# Mutations in a minibinder against a DUF1266 domain-containing protein

The target is a DUF1266 domain-containing protein from Corallincola.

Target sequence: MNKQQLDAGWTSEWLTPTQKTWLLSLCAHLCQQNGMNQYQTMALVEPENEKRCTSLRLMLERDYEVTSANELRDRINWLHSTQASKDFFAINQQFLLADKRDYMAVIDAESDTVWRNRKRLIEPHCWSLRDCGVKGFDIARIVFLVRSAYTVGMVSLEDAWRYLIDAGRVAQNLFASAEQFATSHLIGRLYWNKADLLPSPELDGAMETAFEHLNAILSDPSHPWCQLSWHSGL

Starting binder sequence: MRLRDRLRKRGGNIYVLFLAALLGYDYFRRRPRASDEEIYRFYLDALRRQLPDISDEDAREFARIALENAKKGRLIENL

Folding the sequences together gives this model.
């Protein structure tokens, strides 16, 4: 079987139910946060729920600048790209190359408040995230965007599965476990928050809620993250 | 009263409790033979790095809670 035949064999008709459930679950934390279907079907909400579908269309346009299948493809490509991660890895490399005794000096030398806070965030995780970076957040957003677009009729079911298979292959290459994925996801979320790391009641509340949702997932033995191997073949 | 409620009332940054918990959860997933003392000290040190002004009592309470959750295979509960 050549590479082209193997790639063609990864359409939705060739996926096992376990593989489908795992792929859908990659955005489970975002789904739980938004009260949406985590992994049972591709649709995030009932398609006949016009109010929720209108909200998804608004989110796609306002938060991601996606109003068409072409704009979705461009956004997914950017989230997969090295441009999305380059600044994270530049900071991470400063820690990986420094003596541990100098880590606080690396942070304290940064004059910009946002970037200093990003260094403070990254420092404890720099070795854990040295290969995967914060791609756990990017992958979850890719899956969430694709499922959102499918739900509102922007892309076909077949194209949605192709996007998810590609995201899943990246996830299997980068992560050995749900725990590593969860760490990459949450650190990535904090990294991308423009009001990041500054103490505020709003940030503390949002973090507390996100962490409680993550705890619920990781503590549920029936959840796909806990039942399914991250080494399952795609 | 939960630790997170006490720290919130003192104006503390409670999100750092969750970052420290996540750090230890990720670290010990690969170290199933870690002793209770190693786990406790890891969480104590992780929190003190993020909150250098935290009281010894509160830091030790966090580390005890984190150790108990680690023994249950959980991220963290009962903060």
């Amino acid at each position: 079987m050549n590479k082209q035949q193997l790639d063609a064999g990864w359409t939705s008709e060739w996926l096992t139910p376990t593989q489908k459930t795992w792929l859908l679950s990659l955005c489970a934390h975002l789904c739980q946060q938004n009260g949406m279907n985590q992994y049972q079907t591709m649709a995030l909400v009932e398609p006949e729920n016009e109010k929720r579908c209108t909200s998804l269309r608004l989110m796609l346009e306002r938060d991601y600048e996606v109003t068409s299948a072409n704009e979705l493809r461009d956004r997914i490509n950017w989230l997969h790209s090295t441009q999305a991660s380059k600044d994270f890895f530049a900071i991470n490399q400063q820690f990986l190359l420094a003596d541990k005794r100098d880590y606080m000096a690396v942070i304290d030398a940064e004059s910009d408040t946002v970037w200093r806070n990003r260094k403070r965030l990254i420092e404890p995780h720099c070795w854990s995230l040295r290969d995967c970076g914060v791609k756990g957040f990017d992958i979850a957003r890719i899956v969430f965007l694709v499922r959102s677009a499918y739900t509102v009729g922007m892309v076909s079911l077949e194209d949605a599965w192709r996007y998810l298979i590609d995201a899943g292959r990246v996830a299997q290459n980068l992560f050995a476990s749900a725990e590593q994925f969860a760490t990459s996801h949450l650190i990535g979320r904090l990294y991308w928050n423009k009001a990041d790391l500054l103490p505020s009641p709003e940030l503390d509340g949002a973090m507390e809620t996100a962490f409680e949702h993550l705890n619920a997932i990781l503590s549920d033995p029936s959840h796909p993250w806990c039942q399914l191997s991250w080494h399952s073949g795609l | 009263m939960r630790l997170r409620d006490r720290l919130r009332k003192r104006g503390g940054n409670i999100y750092v409790l969750f970052l420290a918990a996540l750090l230890g959860y990720d670290y010990f997933r690969r170290r199933p033979r870690a002793s209770d003392e190693e786990i406790y000290r890891f969480y104590l040190d992780a929190l003190r790095r993020q909150l250098p002004d935290i009281s010894d009592e509160d830091a030790r309470e966090f580390a005890r809670i984190a150790l108990e959750n680690a023994k249950k295979g959980r991220l963290i509960e009962n903060l």

All structures and outcomes here are computational predictions, with no laboratory measurement behind them.

## Y to F at position 25 and E to Q at position 77

In the starting design, the first parent, Y25 on helix 2 hydrogen-bonds to target E179 and packs against E179 and L218. Binder E77, in a loop, makes no lasting contact. Bearing both substitutions, the binder is predicted to bind with essentially unchanged strength, and the parent is kept. The pose shifts, F25 retains both packing partners, and Q77 grazes target N215. The lost hydrogen bond may be dispensable, although the second mutation could mask its cost.

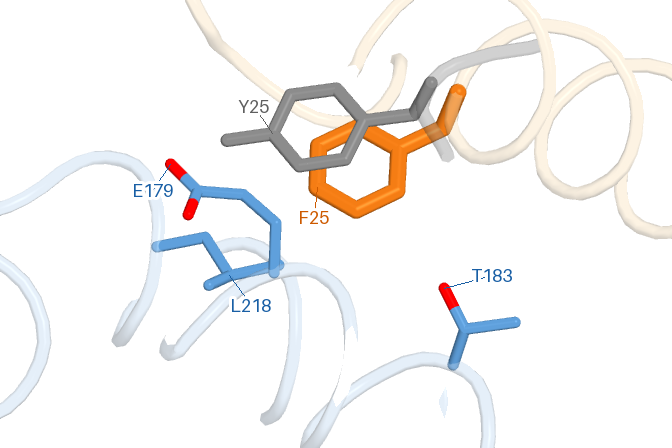
Y to F at position 25 near target E179, T183 and L218, with the old side chain gray, the new one orange and target residues blue. Only one of the repeated predictions is pictured each time, with dashes for its possible hydrogen bonds; the text counts only contacts that most of the models share.

## I to K at position 14

Binder I14, on helix 2, packs against target E208. With lysine here, the prediction is a loss in affinity, so the parent stays. The model cannot place this design reliably. Although lysine might be expected to pair with glutamate, the site may depend more on compact, nonpolar packing.

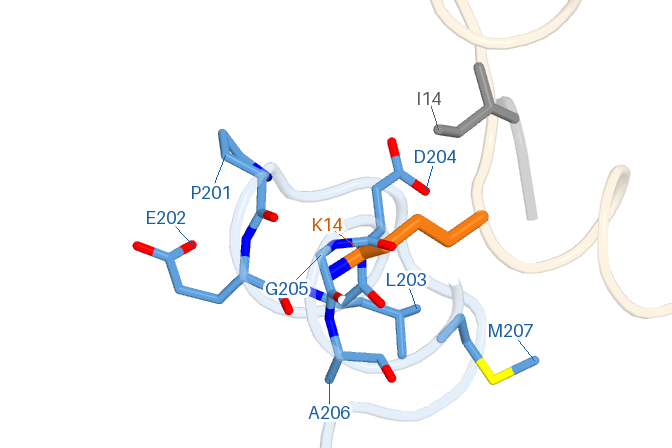
I to K at position 14, overlaid on the parent's pose, with target P201 through M207.

## F to M at position 18 and L to Y at position 75

Binder F18, on helix 2, lies against target F211, while the loop residue L75 contacts target F211, N215 and L218. Under these two mutations, predicted affinity goes down, and neither is kept. No dependable pose emerges. Both alter the packing around F211, but this design cannot separate their effects.

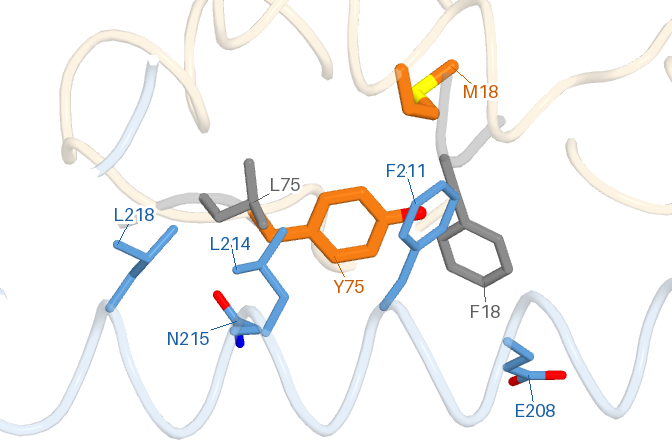
F to M at position 18 and L to Y at position 75, with target E208, F211, L214, N215 and L218.

## F to R at position 18

The parent's F18 rests on target F211. For predicted binding, arginine at this position is strongly beneficial, and the design becomes the parent. R18 still packs against F211 and adds a hydrogen bond to the backbone of target E208. Binder I14 gains a backbone hydrogen bond to target D204, while binder I76 loses one to N215. Arginine probably suits the site because its long stem covers the aromatic ring while its polar tip tolerates the acidic surroundings.

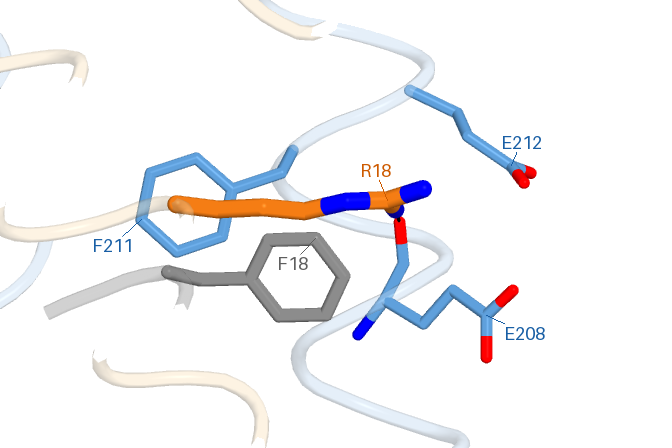
F to R at position 18, with target E208, F211 and E212.

## L to I at position 19

Binder L19, on helix 2, packs against target H125, I187 and F211. Bearing isoleucine instead, the binder is predicted to bind far less strongly, and the mutation is dropped. Its placement becomes uncertain. The two residues are equal in size, so shape is the likely issue: isoleucine branches nearer the backbone and favors helices less.

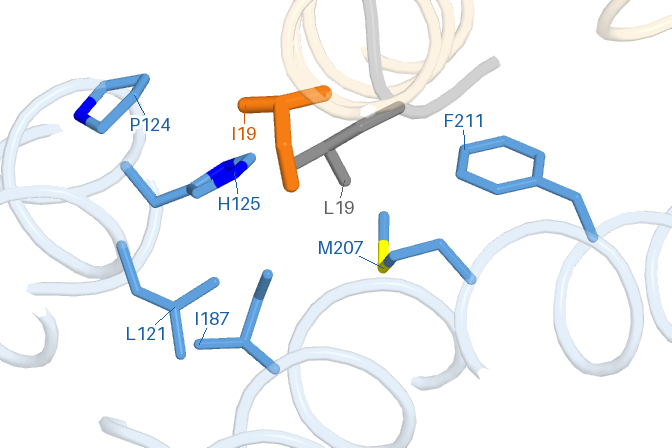
L to I at position 19, with target L121, P124, H125, I187, M207 and F211.

## N to Q at position 13

Binder N13, in the loop before helix 2, lies against target P199. The likely result of glutamine here is a large loss in predicted affinity, and the parent is retained. There is no reliable pose to inspect. Asparagine often stabilizes turns and helix starts, a role the longer amide may fill poorly.

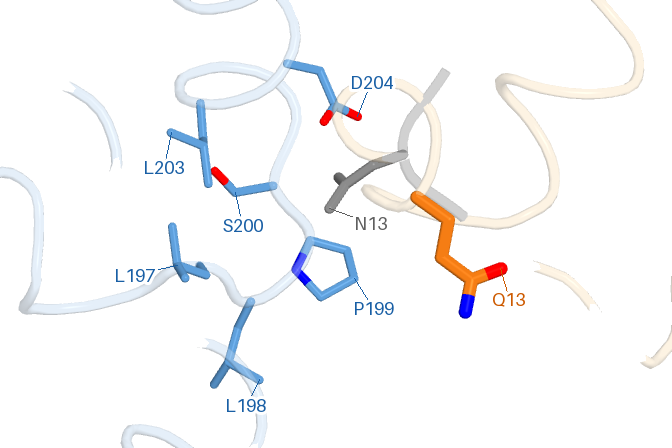
N to Q at position 13, with target L197 through S200, L203 and D204.

## L to S at position 23

Binder L23, on helix 2, packs against target H125. Under the change to serine, predicted affinity goes up, making this design the parent. S23 touches target P124, binder L22 now reaches H125 and I187, and binder L19 reaches L121, although a few other contacts disappear. A smaller residue may let the neighboring leucines settle more favorably.

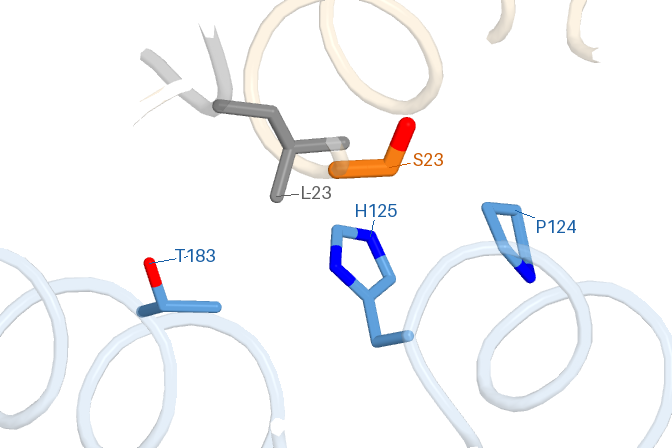
L to S at position 23, with target P124, H125 and T183.

## L to H at position 22 and Q to V at position 50

Binder L22, on helix 2, sits among target H125, T183, L186, I187 and F211. Binder Q50, on helix 3, hydrogen-bonds to target E123 and the R120 backbone and packs against P124. For predicted binding, the pair of mutations is strongly detrimental and is discarded. The model finds no convincing arrangement. Histidine brings polarity to a largely hydrophobic site, and valine cannot form glutamine's side-chain hydrogen bonds, so either could be responsible.

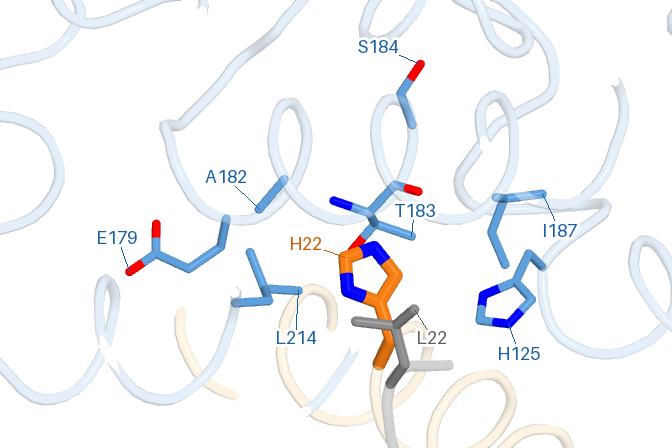
L to H at position 22, overlaid on the parent's pose, with target H125, E179, A182, T183, S184, I187 and L214.

## S to D at position 23

The parent's S23 touches target P124. Bearing aspartate here, the binder is predicted to bind much less strongly, so the parent stands. D23 hydrogen-bonds to target S128, while binder L22 loses contact with H125 and binder R49 is no longer near the like-charged target K100. These changes do not clearly explain so large a loss.

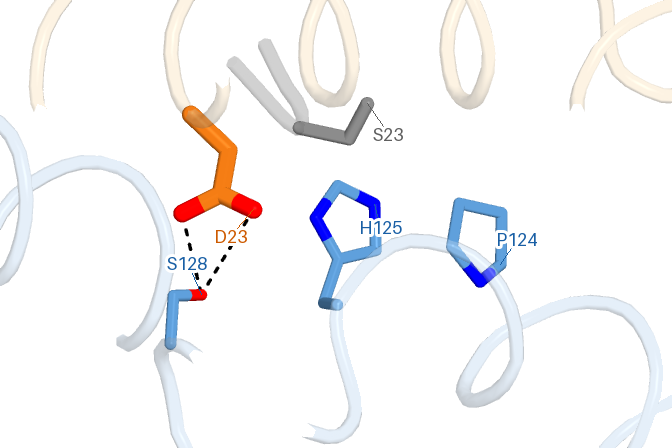
S to D at position 23, with target P124, H125 and S128.

## F to L at position 28

Binder F28, on helix 2, has no persistent contact with the target. The prediction for leucine is a large loss in affinity, and it is not adopted. L28 also stays clear of the target, but binder L22 loses its packing against target T183. The effect is presumably indirect, perhaps because the ring supports the binder's own fold.

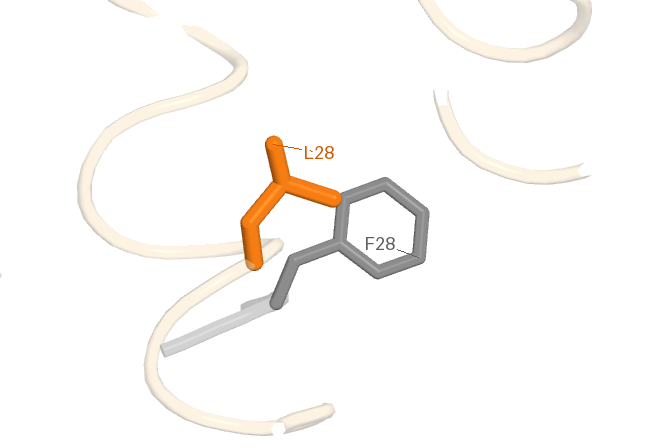
F to L at position 28, with no target residue close enough to be drawn.

## R to P at position 18 and R to E at position 30

On helix 2 of the binder, R18 packs against target F211 and R30 only brushes target A176. Under these mutations, predicted affinity falls sharply, and both are rejected. The pose is unresolved. Proline could distort the helix, and glutamate adds negative charge facing an acidic region, but their contributions cannot be distinguished.

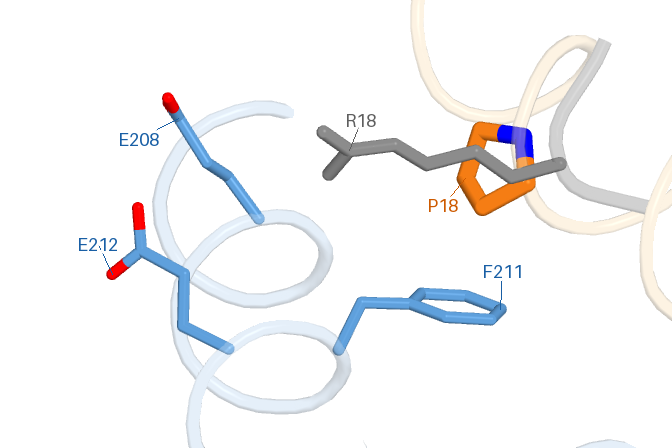
R to P at position 18, with target E208, F211 and E212.

## S to D at position 23 and F to Y at position 42

Binder S23 touches target P124, whereas F42, on helix 3, makes no steady target contact. For predicted binding, this combination is beneficial, and it becomes the parent. Neither new residue holds a contact with the target. Binder I14 regains its backbone hydrogen bond to target D204 and binder Y15 packs against L190, while binder R8 loses its salt bridge to E208.

Since aspartate alone lowers predicted affinity, Y42 makes the difference when D23 is present, possibly by adjusting how the binder's helices sit together. Its effect without D23 is untested.

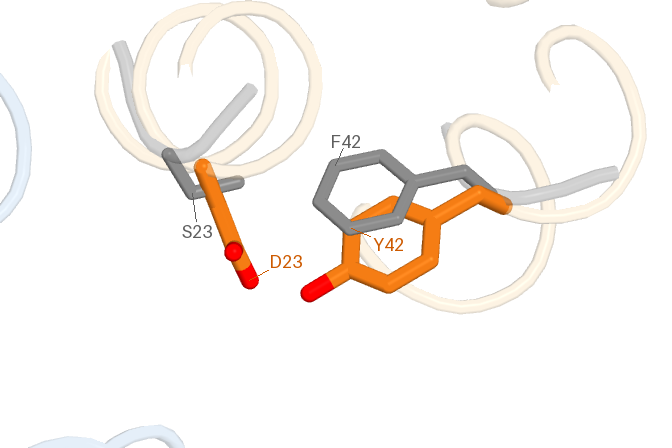
S to D at position 23 and F to Y at position 42, with the old binder overlaid on the new pose and no target residue close enough to be drawn.

## R to Y at position 18

The parent's R18 lies against target F211. Bearing tyrosine instead, the binder is predicted to bind about as strongly, and arginine is retained. Y18 packs against both F211 and target E208. A positive charge therefore seems unnecessary, and a large side chain with a polar end may be what the site prefers.

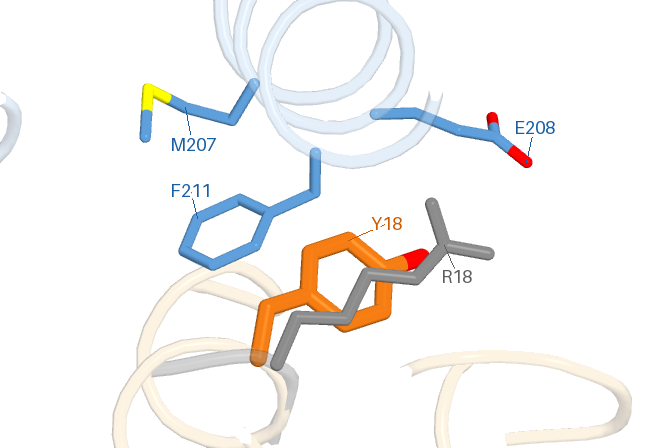
R to Y at position 18, with target M207, E208 and F211.

## R to K at position 30

Binder R30 makes only glancing contact with target A176 and S177. The prediction for lysine is a loss in affinity, leaving the parent in place. K30 skims the same residues and target Q180, and binder N13 gains a hydrogen bond to target D204. With the charge conserved, the contacts offer no clear explanation.

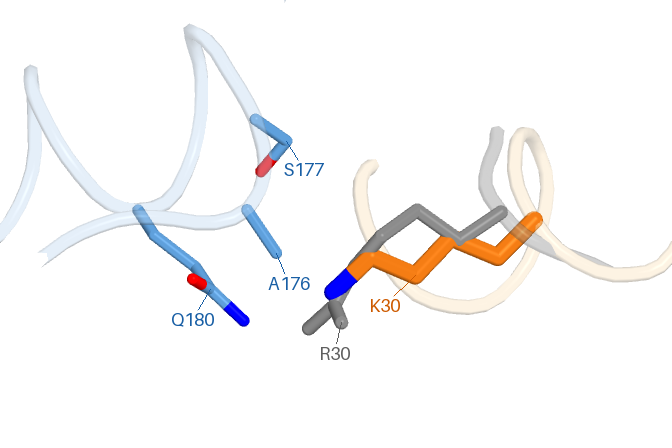
R to K at position 30, with target A176, S177 and Q180.

## L to Y at position 22

In the current parent, L22 is surrounded by target E179, A182, T183, F211 and L214. Under the change to tyrosine, predicted affinity drops steeply, and leucine stays. The design cannot be positioned with confidence. A rigid ring with a hydroxyl is probably too bulky or too polar for this enclosed site.

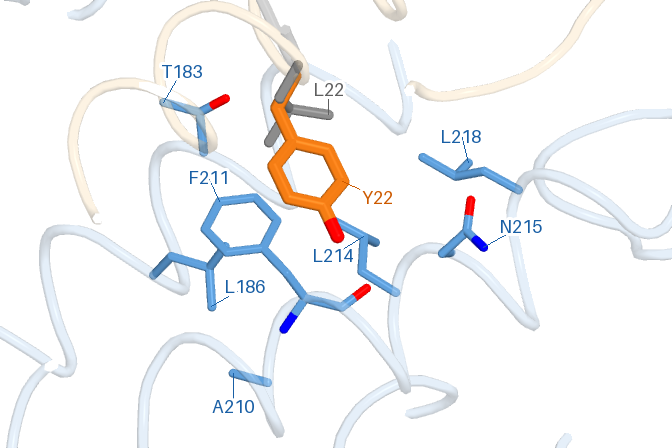
L to Y at position 22, overlaid on the parent's pose, with target T183, L186, A210, F211, L214, N215 and L218.

## R to H at position 8

Binder R8, on helix 1, forms a salt bridge with target D204. For predicted binding, histidine is detrimental, and the parent is unchanged. H8 scarcely reaches D204. Being shorter and mostly uncharged at neutral pH, it likely cannot sustain the ion pair.

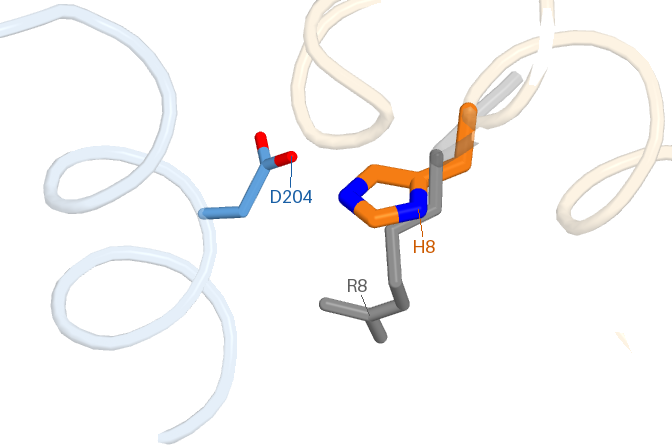
R to H at position 8, with target D204.

## L to Y at position 75

Binder L75 packs against target L214, and its backbone hydrogen-bonds to target N215. Bearing tyrosine here as the only mutation, the binder is predicted to bind far less strongly, so it is set aside. Y75 keeps both contacts and adds packing against N215 and L218, while binder Y15 loses target L190 and binder I76 loses E212. The larger ring may displace its neighbors, offsetting the added contact.

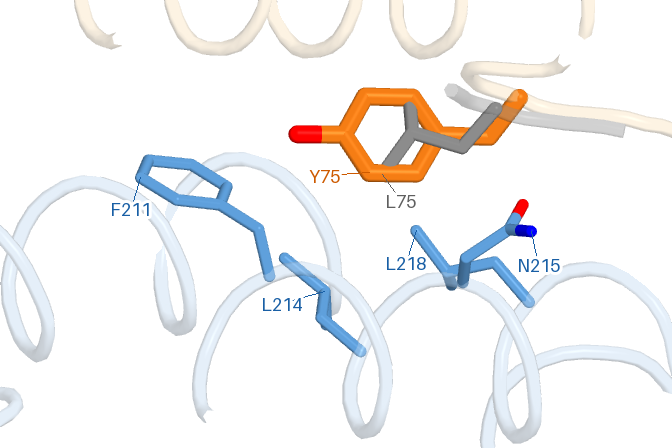
L to Y at position 75, with target F211, L214, N215 and L218.

## L to I at position 75

The parent's L75 again provides packing against target L214 and a backbone hydrogen bond to N215. The prediction for isoleucine is a large loss in affinity, and it is not carried forward. I75 packs against target F211, N215 and L218 but loses both original interactions. Binder L19, L22 and Y25 also lose contact with target F211, L214 and L218, respectively. Taken with tyrosine, this suggests that leucine's particular shape keeps the surrounding residues in place.

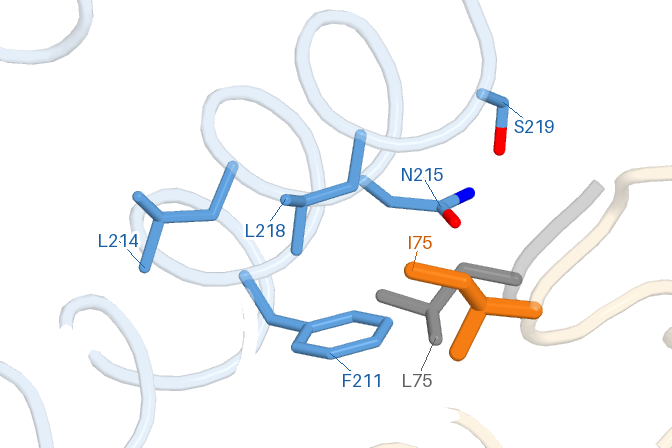
L to I at position 75, with target F211, L214, N215, L218 and S219.

## The final design

The best design carries F to R at position 18, L to D at position 23 (by way of serine) and F to Y at position 42. Its interface is modelled with confidence, and its predicted binding is far stronger than that of the starting design.

Final binder sequence: MRLRDRLRKRGGNIYVLRLAALDGYDYFRRRPRASDEEIYRYYLDALRRQLPDISDEDAREFARIALENAKKGRLIENL

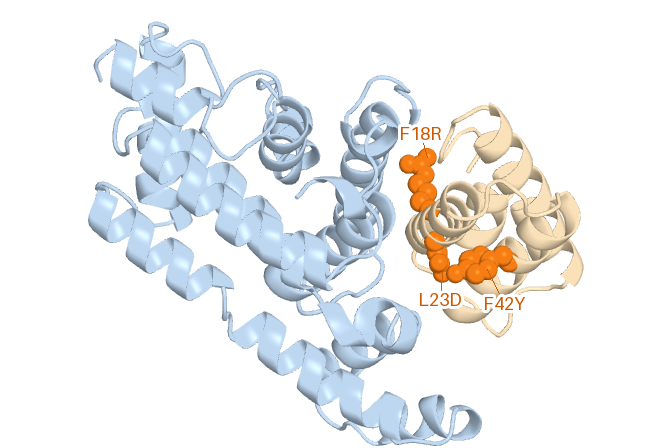
The final complex, with the target pale blue, the binder pale orange and side chains that differ from the start shown as orange spheres.

## What the target wants from a binder

The predictions favor a helix laid across the largely hydrophobic surface around target F211. Binder Y15 covers target L190, L203 and M207, L19 meets I187 and F211, and L22 fits among A182, T183, F211 and L214. Leucine is preferred at binder positions 19 and 22, and at loop position 75 beside target L214 and N215. Position 18 favors a large residue with a polar end, arginine or tyrosine, and position 25 accepts an aromatic ring against target L218.

At the acidic rim, binder R4, R8 and R29 form modelled salt bridges with target E208, D204 and E179, respectively, although only R8 is tested. The predictions also favor keeping binder N13, I14, F28 and R30. Position 23 does better with serine than leucine, and aspartate is favored there only alongside Y42.

The changes to avoid, by these predictions, are isoleucine or bulky rings in place of the interface leucines, lysine at position 14, histidine at position 8 and probably proline within helix 2. Even conservative mutations, and those away from the target, can carry a large predicted cost.